# A minibinder against a Mycolicibacterium transcriptional regulator

The surface that the binder covered on this Mycolicibacterium transcriptional regulator ran from a patch of strands and loops, bearing exposed hydrophobic side chains and an arginine, across an acidic loop to a pair of helices. The starting binder, 81 residues long, faced it mainly with its third and fourth helices, and its first helix reached one edge. All structures and binding effects described here were computed, and none was measured.

Target sequence: MSHRFQGRCRYCDESFTVSQGDGVFFHLLHCDRCGEAKPIGFEELGELHLRYLESLPNGHCLLDAHRDAYVRVHIAVEPVSTADYRAGVHALAGECGCGGRFRFDAPPRCPVCRSTRITLAQGSGNQSM

Starting binder sequence: MTEIELAKLAKKEFEEKLEKNKNMSINEALELLYEIVKKYIKPESFIFIFAQHAFRFLKKEGIDAFDAQDEVFDFLKRKQQ

Computed backbone of the complex, before any changes:
Amino acid sequence: MSHRFQGRCRYCDESFTVSQGDGVFFHLLHCDRCGEAKPIGFEELGELHLRYLESLPNGHCLLDAHRDAYVRVHIAVEPVSTADYRAGVHALAGECGCGGRFRFDAPPRCPVCRSTRITLAQGSGNQSM
Amino acid sequence: MTEIELAKLAKKEFEEKLEKNKNMSINEALELLYEIVKKYIKPESFIFIFAQHAFRFLKKEGIDAFDAQDEVFDFLKRKQQ
Repeated sequence: MSHRFQGRCRYCDESFTVSQGDGVFFHLLHCDRCGEAKPIGFEELGELHLRYLESLPNGHCLLDAHRDAYVRVHIAVEPVSTADYRAGVHALAGECGCGGRFRFDAPPRCPVCRSTRITLAQGSGNQSM
Repeated sequence: MTEIELAKLAKKEFEEKLEKNKNMSINEALELLYEIVKKYIKPESFIFIFAQHAFRFLKKEGIDAFDAQDEVFDFLKRKQQ
């Protein structure tokens, strides 16, 4: 299943693919200036991500039962606050080549004019590669 | 050893074998990773560890993250048949 949608800029009429929402193995952040998407993998986050999973009220993983089993067999880690987790993810994500920063709260943007006024069509299948 | 330490050993062995055989195709590398993780990791953790390491590998190969995610699931589906 794809988190890629067909977007159309309401300002300049450009059509493009929009990447939005987390994947099964990563968070998807956007540059707060140009809107470039950057996936930050859970394996890249390492123990920080395990500390995040430990902080969840029901011990939920973002994956299926196999991921829950992995968390249950790990040695105890100290949980992390949501604020500290997000700060750590932002630090790993770093700066965009355009000078902006990758952030959880940044919206996607038109690649031509950087407008956030985008109409999305829900994708339902494969996109041509 | 803890599961974390075993996962790091599996990753290290995989990276070493990739370095020694730079002509390995992506599918061959995924098969290698599958066998390496199976050697180190308990059955109940296997899918999680393999999937995370496979995703990281595919991303390092320049594959878009959503395509890499789909490939990990497609690979696991083929192995489960």

Each step made one or two replacements in the reference, meaning the best design up to that point, and was judged against it.

Step 1. The Phe66Tyr variant's predicted affinity rose above that of the starting design. In binder helix 4, Phe66 had rested against the target's His3, Arg4, Phe26 and Leu28. Tyrosine kept all of these but Arg4 and added a hydrogen bond to the backbone of target Gly21. The site probably suited a ring that could cover hydrophobic surface while offering a hydroxyl at its rim. Elsewhere, binder Glu3 gained contact with target Tyr70, and binder Ile4 with target Ile75. This variant became the reference.

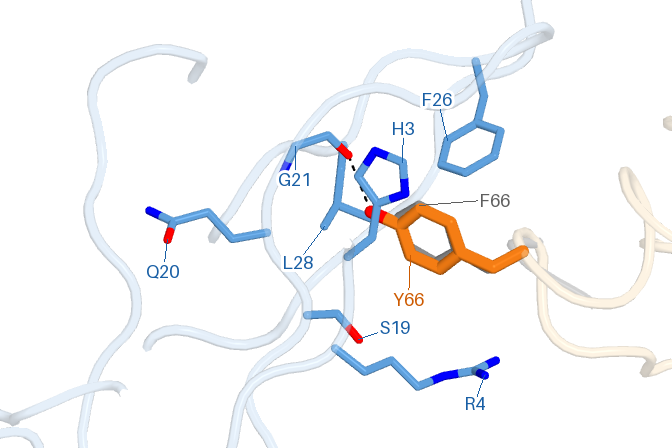
Phe66Tyr, with the old side chain in gray, the new one in orange and target residues, including His3, Gly21, Phe26 and Leu28, in blue. Throughout, dashed lines are the polar contacts of just the one model drawn; some don't hold up in repeat predictions, and the text doesn't count them.

Step 2. With Phe55Leu and Ala65Ile, predicted binding weakened sharply. Binder Phe55, in helix 3, had lain against target Phe25 and Phe26, while Ala65, in helix 4, met target Phe26 and Pro39. The variant could not be placed reliably on the target, so its contacts were unknown. Losing a flat ring or crowding the alanine's space could each have been responsible. Neither replacement was kept.

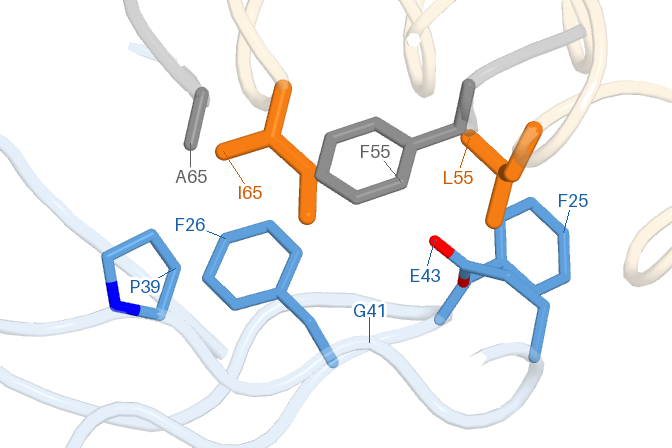
Phe55Leu and Ala65Ile beside target Phe25, Phe26 and Pro39.

Step 3. The binder carrying Phe55Met and Gln69Val fell far short of the reference in predicted binding. Again no dependable bound arrangement emerged. Besides removing the ring at 55, the pair removed a helix 4 glutamine that had hydrogen-bonded to the backbone of target Val24 and leaned on Val24 and Phe25. Valine's side chain could not make that bond, but the blame could not be divided. Both replacements were dropped.

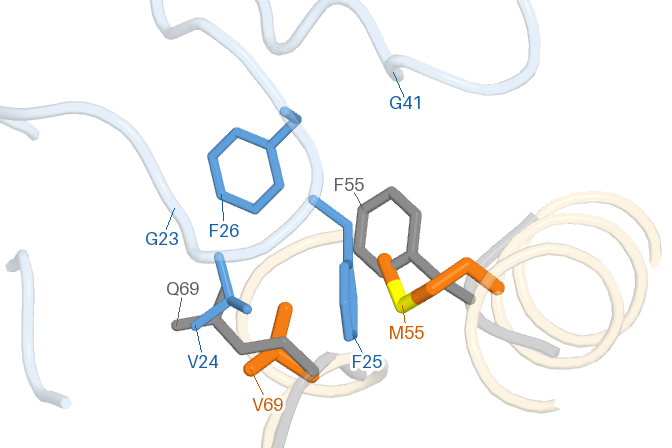
Phe55Met and Gln69Val near target Val24, Phe25 and Phe26.

Step 4. Carrying Gln52Asn and Lys59Ala, the binder was predicted to attach more firmly. Both positions lay in helix 3. Gln52 had pressed against target Glu43, whereas the shorter asparagine only grazed Phe25, Phe42 and Glu43. Alanine gave up Lys59's salt bridge to target Glu44, along with its packing and backbone hydrogen bond at target Pro39. Meanwhile binder Arg56 moved its salt bridge from target Glu43 to Glu44, binder Lys11 settled against Glu43, and binder Glu3 left target Tyr70. The direct losses did not explain the gain, though shorter side chains may have let their neighbors fit the acidic loop better. The pair entered the reference.

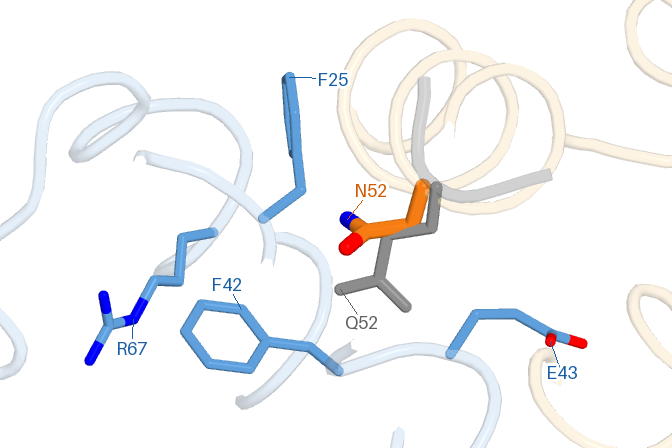
Gln52Asn with target Phe25, Phe42 and Glu43.

Step 5. The Gln69Met variant's predicted affinity sank far below the reference. Its position on the target became uncertain. Methionine offered similar reach and could in principle have covered target Val24 and Phe25, but it lacked the amide that bonded to the Val24 backbone. This single replacement suggested that the hydrogen bond anchored helix 4, and that losing Gln69 might have been enough to explain step 3. Glutamine stayed.

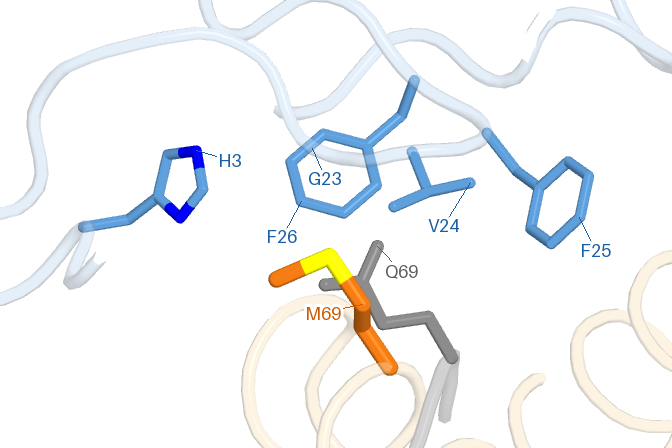
Gln69Met beside target Gly23, Val24 and Phe25.

Step 6. With Glu44His, computed binding held about steady. Neither glutamate nor histidine at this binder position, early in helix 3, made a lasting contact with the target, which probably explained why removing the charge mattered so little. The reference was unchanged.

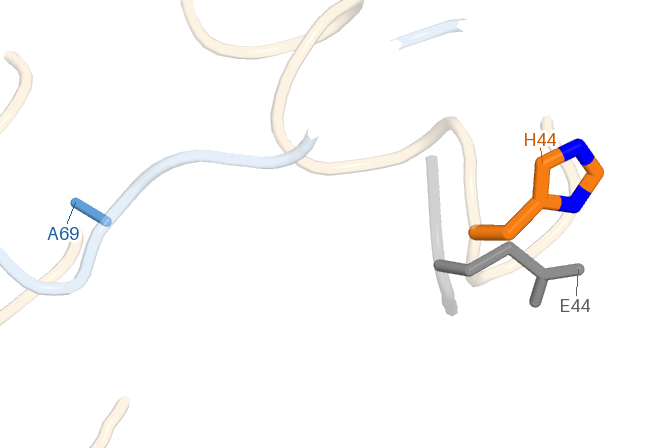
Binder Glu44His near target Ala69.

Step 7. The binder carrying Phe73Ile roughly matched the reference in predicted binding. Phe73, in helix 4, had covered target Val24 and Phe25, and isoleucine only brushed them. Close aromatic packing therefore seemed dispensable here, at least with a hydrophobic substitute. With no gain, the replacement was not adopted.

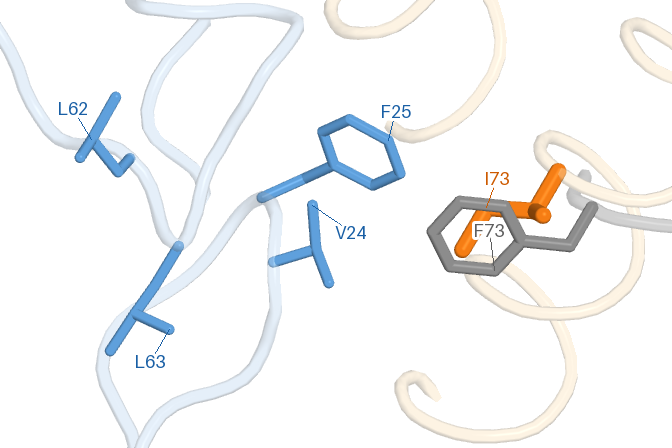
Phe73Ile facing target Val24 and Phe25.

Step 8. Carrying Asp64Phe and Phe73Glu, the binder was expected to attach far less firmly. Asp64, in the loop before helix 4, had formed a salt bridge with target Arg4, and phenylalanine merely lay against that arginine. Glu73 lost target Phe25 and scarcely reached Val24. Since isoleucine had also loosened the packing at 73 without harm, likelier causes were the missing salt bridge, a charge beside hydrophobic surface, or both. The pair was discarded.

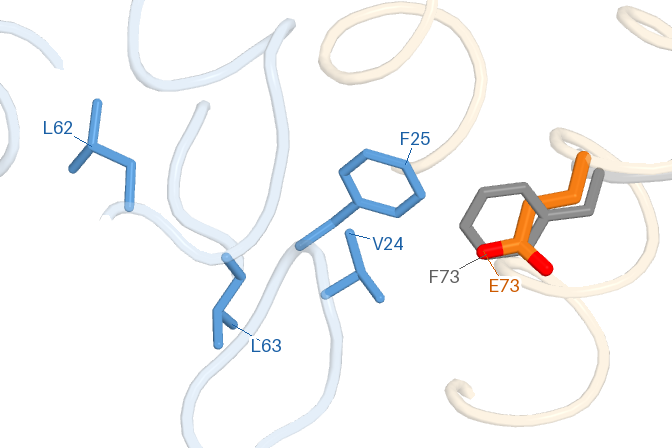
Phe73Glu with target Val24, Phe25, Leu62 and Leu63.

Step 9. The predicted affinity of the variant with Pro43Ala and Ala51Val dropped far below the reference. Binder position 43 had no stable target contact before or after, and valine at 51 touched target Phe25 just as alanine had, so the contacts left the loss unexplained. The branched valine may have crowded Phe25, or removing proline may have altered the start of helix 3. Neither was retained.

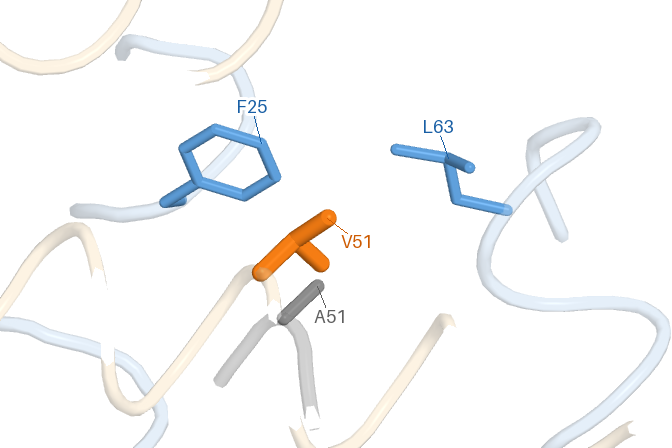
Ala51Val near target Phe25 and Leu63.

Step 10. With Lys11Tyr and Phe48Glu, modelled binding weakened greatly. Lys11, in binder helix 1, had packed and formed a salt bridge with target Glu43, while tyrosine found no steady partner. In helix 3, Glu48 kept the phenylalanine's contact with target Arg67 and added a salt bridge to it. Binder Arg56 also shifted from target Glu44 to Glu43. The new charge pair at 48 apparently could not offset the loss of the lysine, the hydrophobic ring, or both. The reference stood.

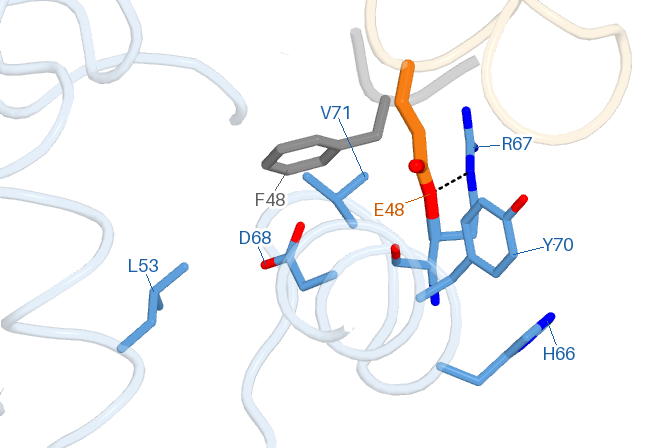
Phe48Glu among target His66, Arg67, Tyr70 and Val71.

Step 11. The binder carrying His53Ala performed far worse than the reference in predicted binding. His53, in helix 3, had rested on target Glu43, which alanine hardly reached. Binder Lys11 lost its packing on that glutamate too, and binder Arg56 traded its salt bridge with target Glu44 for one with Glu43. The histidine may have helped organize the side chains facing the acidic loop, or supported the binder's own fold. It was left in place.

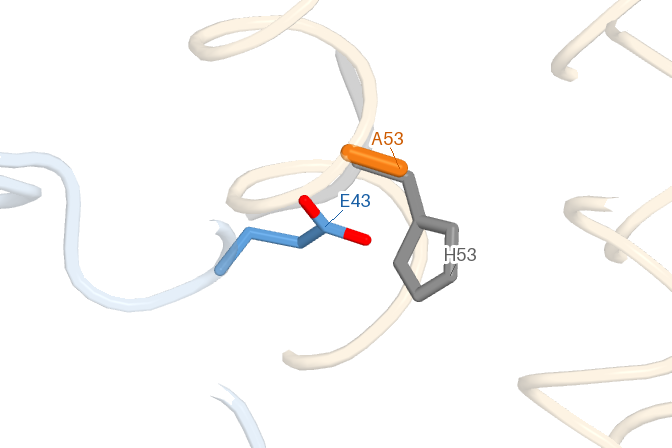
His53Ala opposite target Glu43.

Step 12. Carrying Glu44Asn and Arg56Gly, the binder was predicted to attach about as firmly as the reference. Binder Asn44 reached target Tyr70, where glutamate had made no steady contact. Glycine lost Arg56's packing and salt bridge at target Glu44 and came only faintly into contact with Glu43. Either the arginine contributed little or the asparagine compensated. Binder His53 also lost its packing on Glu43, so that contact alone probably did not explain step 11. The pair was not carried forward.

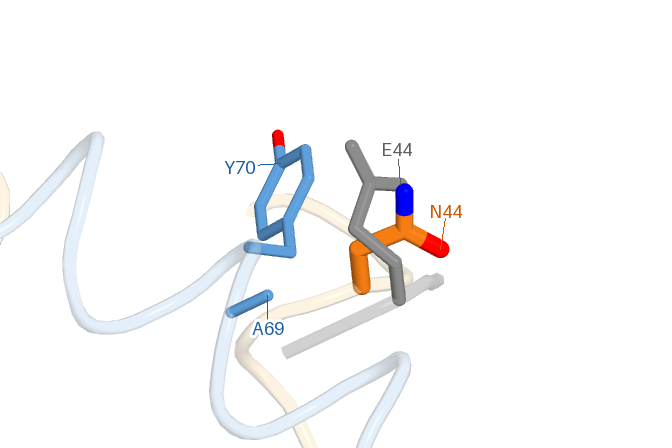
Binder Glu44Asn beside target Ala69 and Tyr70.

Step 13. The Ile47Thr variant's predicted affinity stayed about level with the reference. Binder Ile47, in helix 3, had touched target His66 in the starting design but by now had no persistent partner. Threonine had none either, consistent with a peripheral position that could accept a more polar residue. Isoleucine remained.

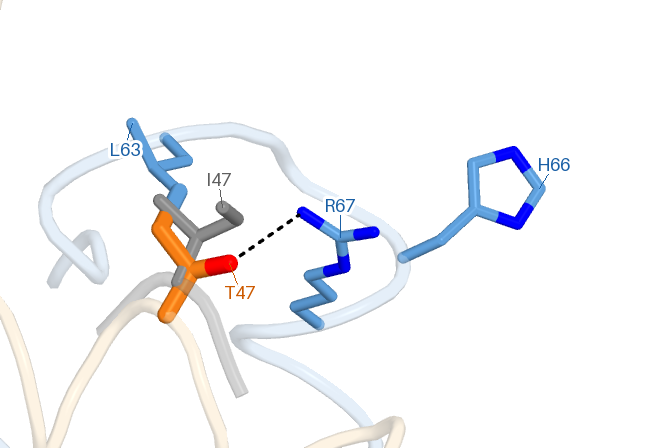
Ile47Thr near target Leu63, His66 and Arg67.

Step 14. With Tyr66Arg and Val72Ala, computed binding fell steeply. Binder Arg66 kept target His3 and Phe26 and hydrogen-bonded to Ser19, but it lost Leu28 and the Gly21 bond and brought a positive charge close to target Arg4. Ala72, also in helix 4, lost the valine's contact with target Phe25. The binder shifted on the surface, parting its Lys11 from target Glu43 and its Ile4 from target Leu50. Charge repulsion and reduced hydrophobic cover were both plausible causes. Both replacements were set aside.

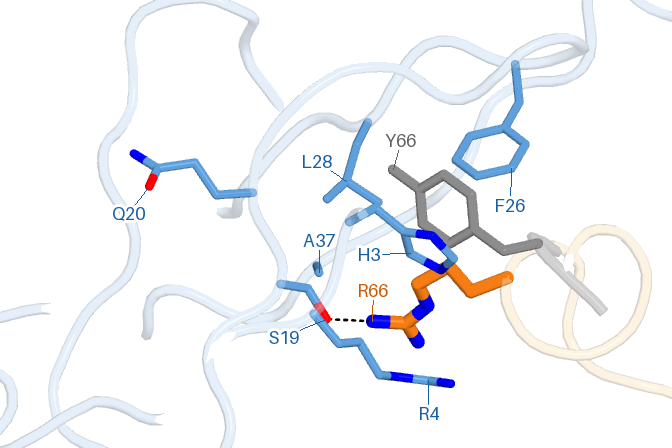
Tyr66Arg among target His3, Arg4, Ser19, Phe26 and Leu28.

Step 15. The binder carrying Ala51Gly was about equal to the reference in predicted binding. Without the methyl group, this helix 3 position only skimmed target Phe25, and binder Arg56 gained a salt bridge to target Glu43. Together with step 9, this hinted that staying small mattered more here than filling space, although valine was never tested alone. Alanine was kept.

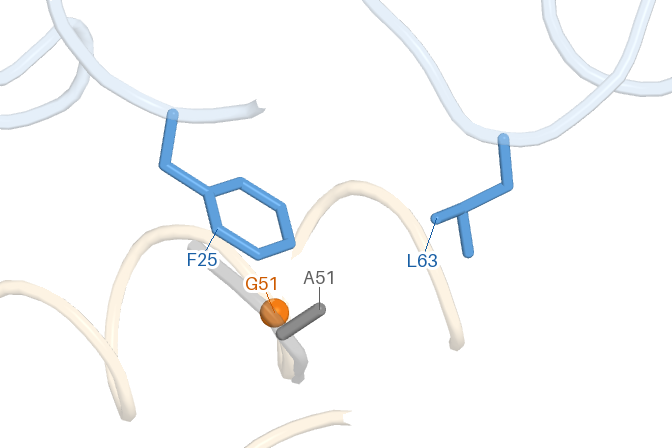
Ala51Gly beside target Phe25 and Leu63.

Step 16. Carrying Ile4Trp and Phe55His, the binder was expected to attach more firmly. In helix 1, Ile4 had by now touched only target Leu50, whereas tryptophan spread over Gly46, Glu47, Leu50 and Ile75. His55 preserved the phenylalanine's contacts with target Phe25 and Phe26, and binder Asn52 came to rest on target Glu43. The broad indole and the retained flat ring at 55 offered a reasonable explanation, but their contributions were not separated. This variant became the reference.

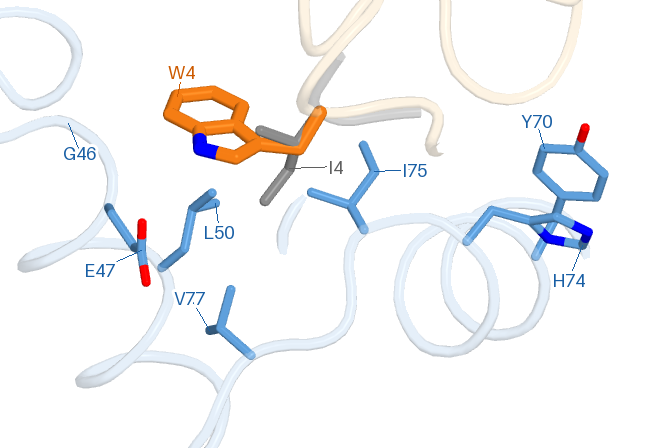
Ile4Trp among target Gly46, Glu47, Leu50 and Ile75.

The best design overall was that of step 16, which combined Ile4Trp, Gln52Asn, Phe55His, Lys59Ala and Phe66Tyr. It was predicted to bind far better than the starting design, and its interface was modelled with confidence.

Final binder sequence: MTEWELAKLAKKEFEEKLEKNKNMSINEALELLYEIVKKYIKPESFIFIFANHAHRFLAKEGIDAYDAQDEVFDFLKRKQQ

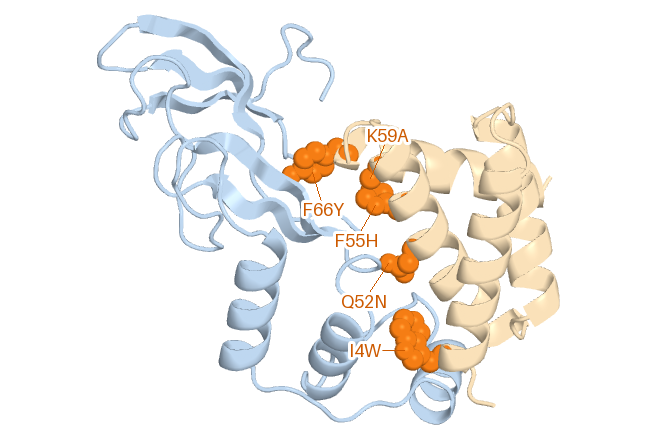
The final complex, with the target in pale blue, the binder in pale orange and the side chains that differ from the start as orange spheres.

The predictions favored a binder that covered target Val24, Phe25 and Phe26 while hydrogen-bonding to the nearby backbone. Single replacements gave the clearest support to binder Tyr66, bonded to target Gly21, to Gln69, bonded to target Val24, and to His53, facing target Glu43. Evidence from pairs favored a flat ring at binder 55, small residues at 51 and 65, valine at 72, and the shorter Asn52 and Ala59. It also favored Lys11 opposite target Glu43, Asp64 opposite target Arg4, and large hydrophobic rings at 4 and 48, both of which finally lay against target Leu50 and Ile75. Binder positions 44 and 47 tolerated the substitutes tried, and 73 accepted a smaller hydrophobic residue.

The clearest changes to avoid, by these predictions, were a nonpolar residue at binder 69 and truncation of His53. With less certainty, the predictions also disfavored a positive charge near target Arg4, acidic residues at binder 48 or 73, branched bulk at 51 or 65, and loss of Pro43 from the start of binder helix 3.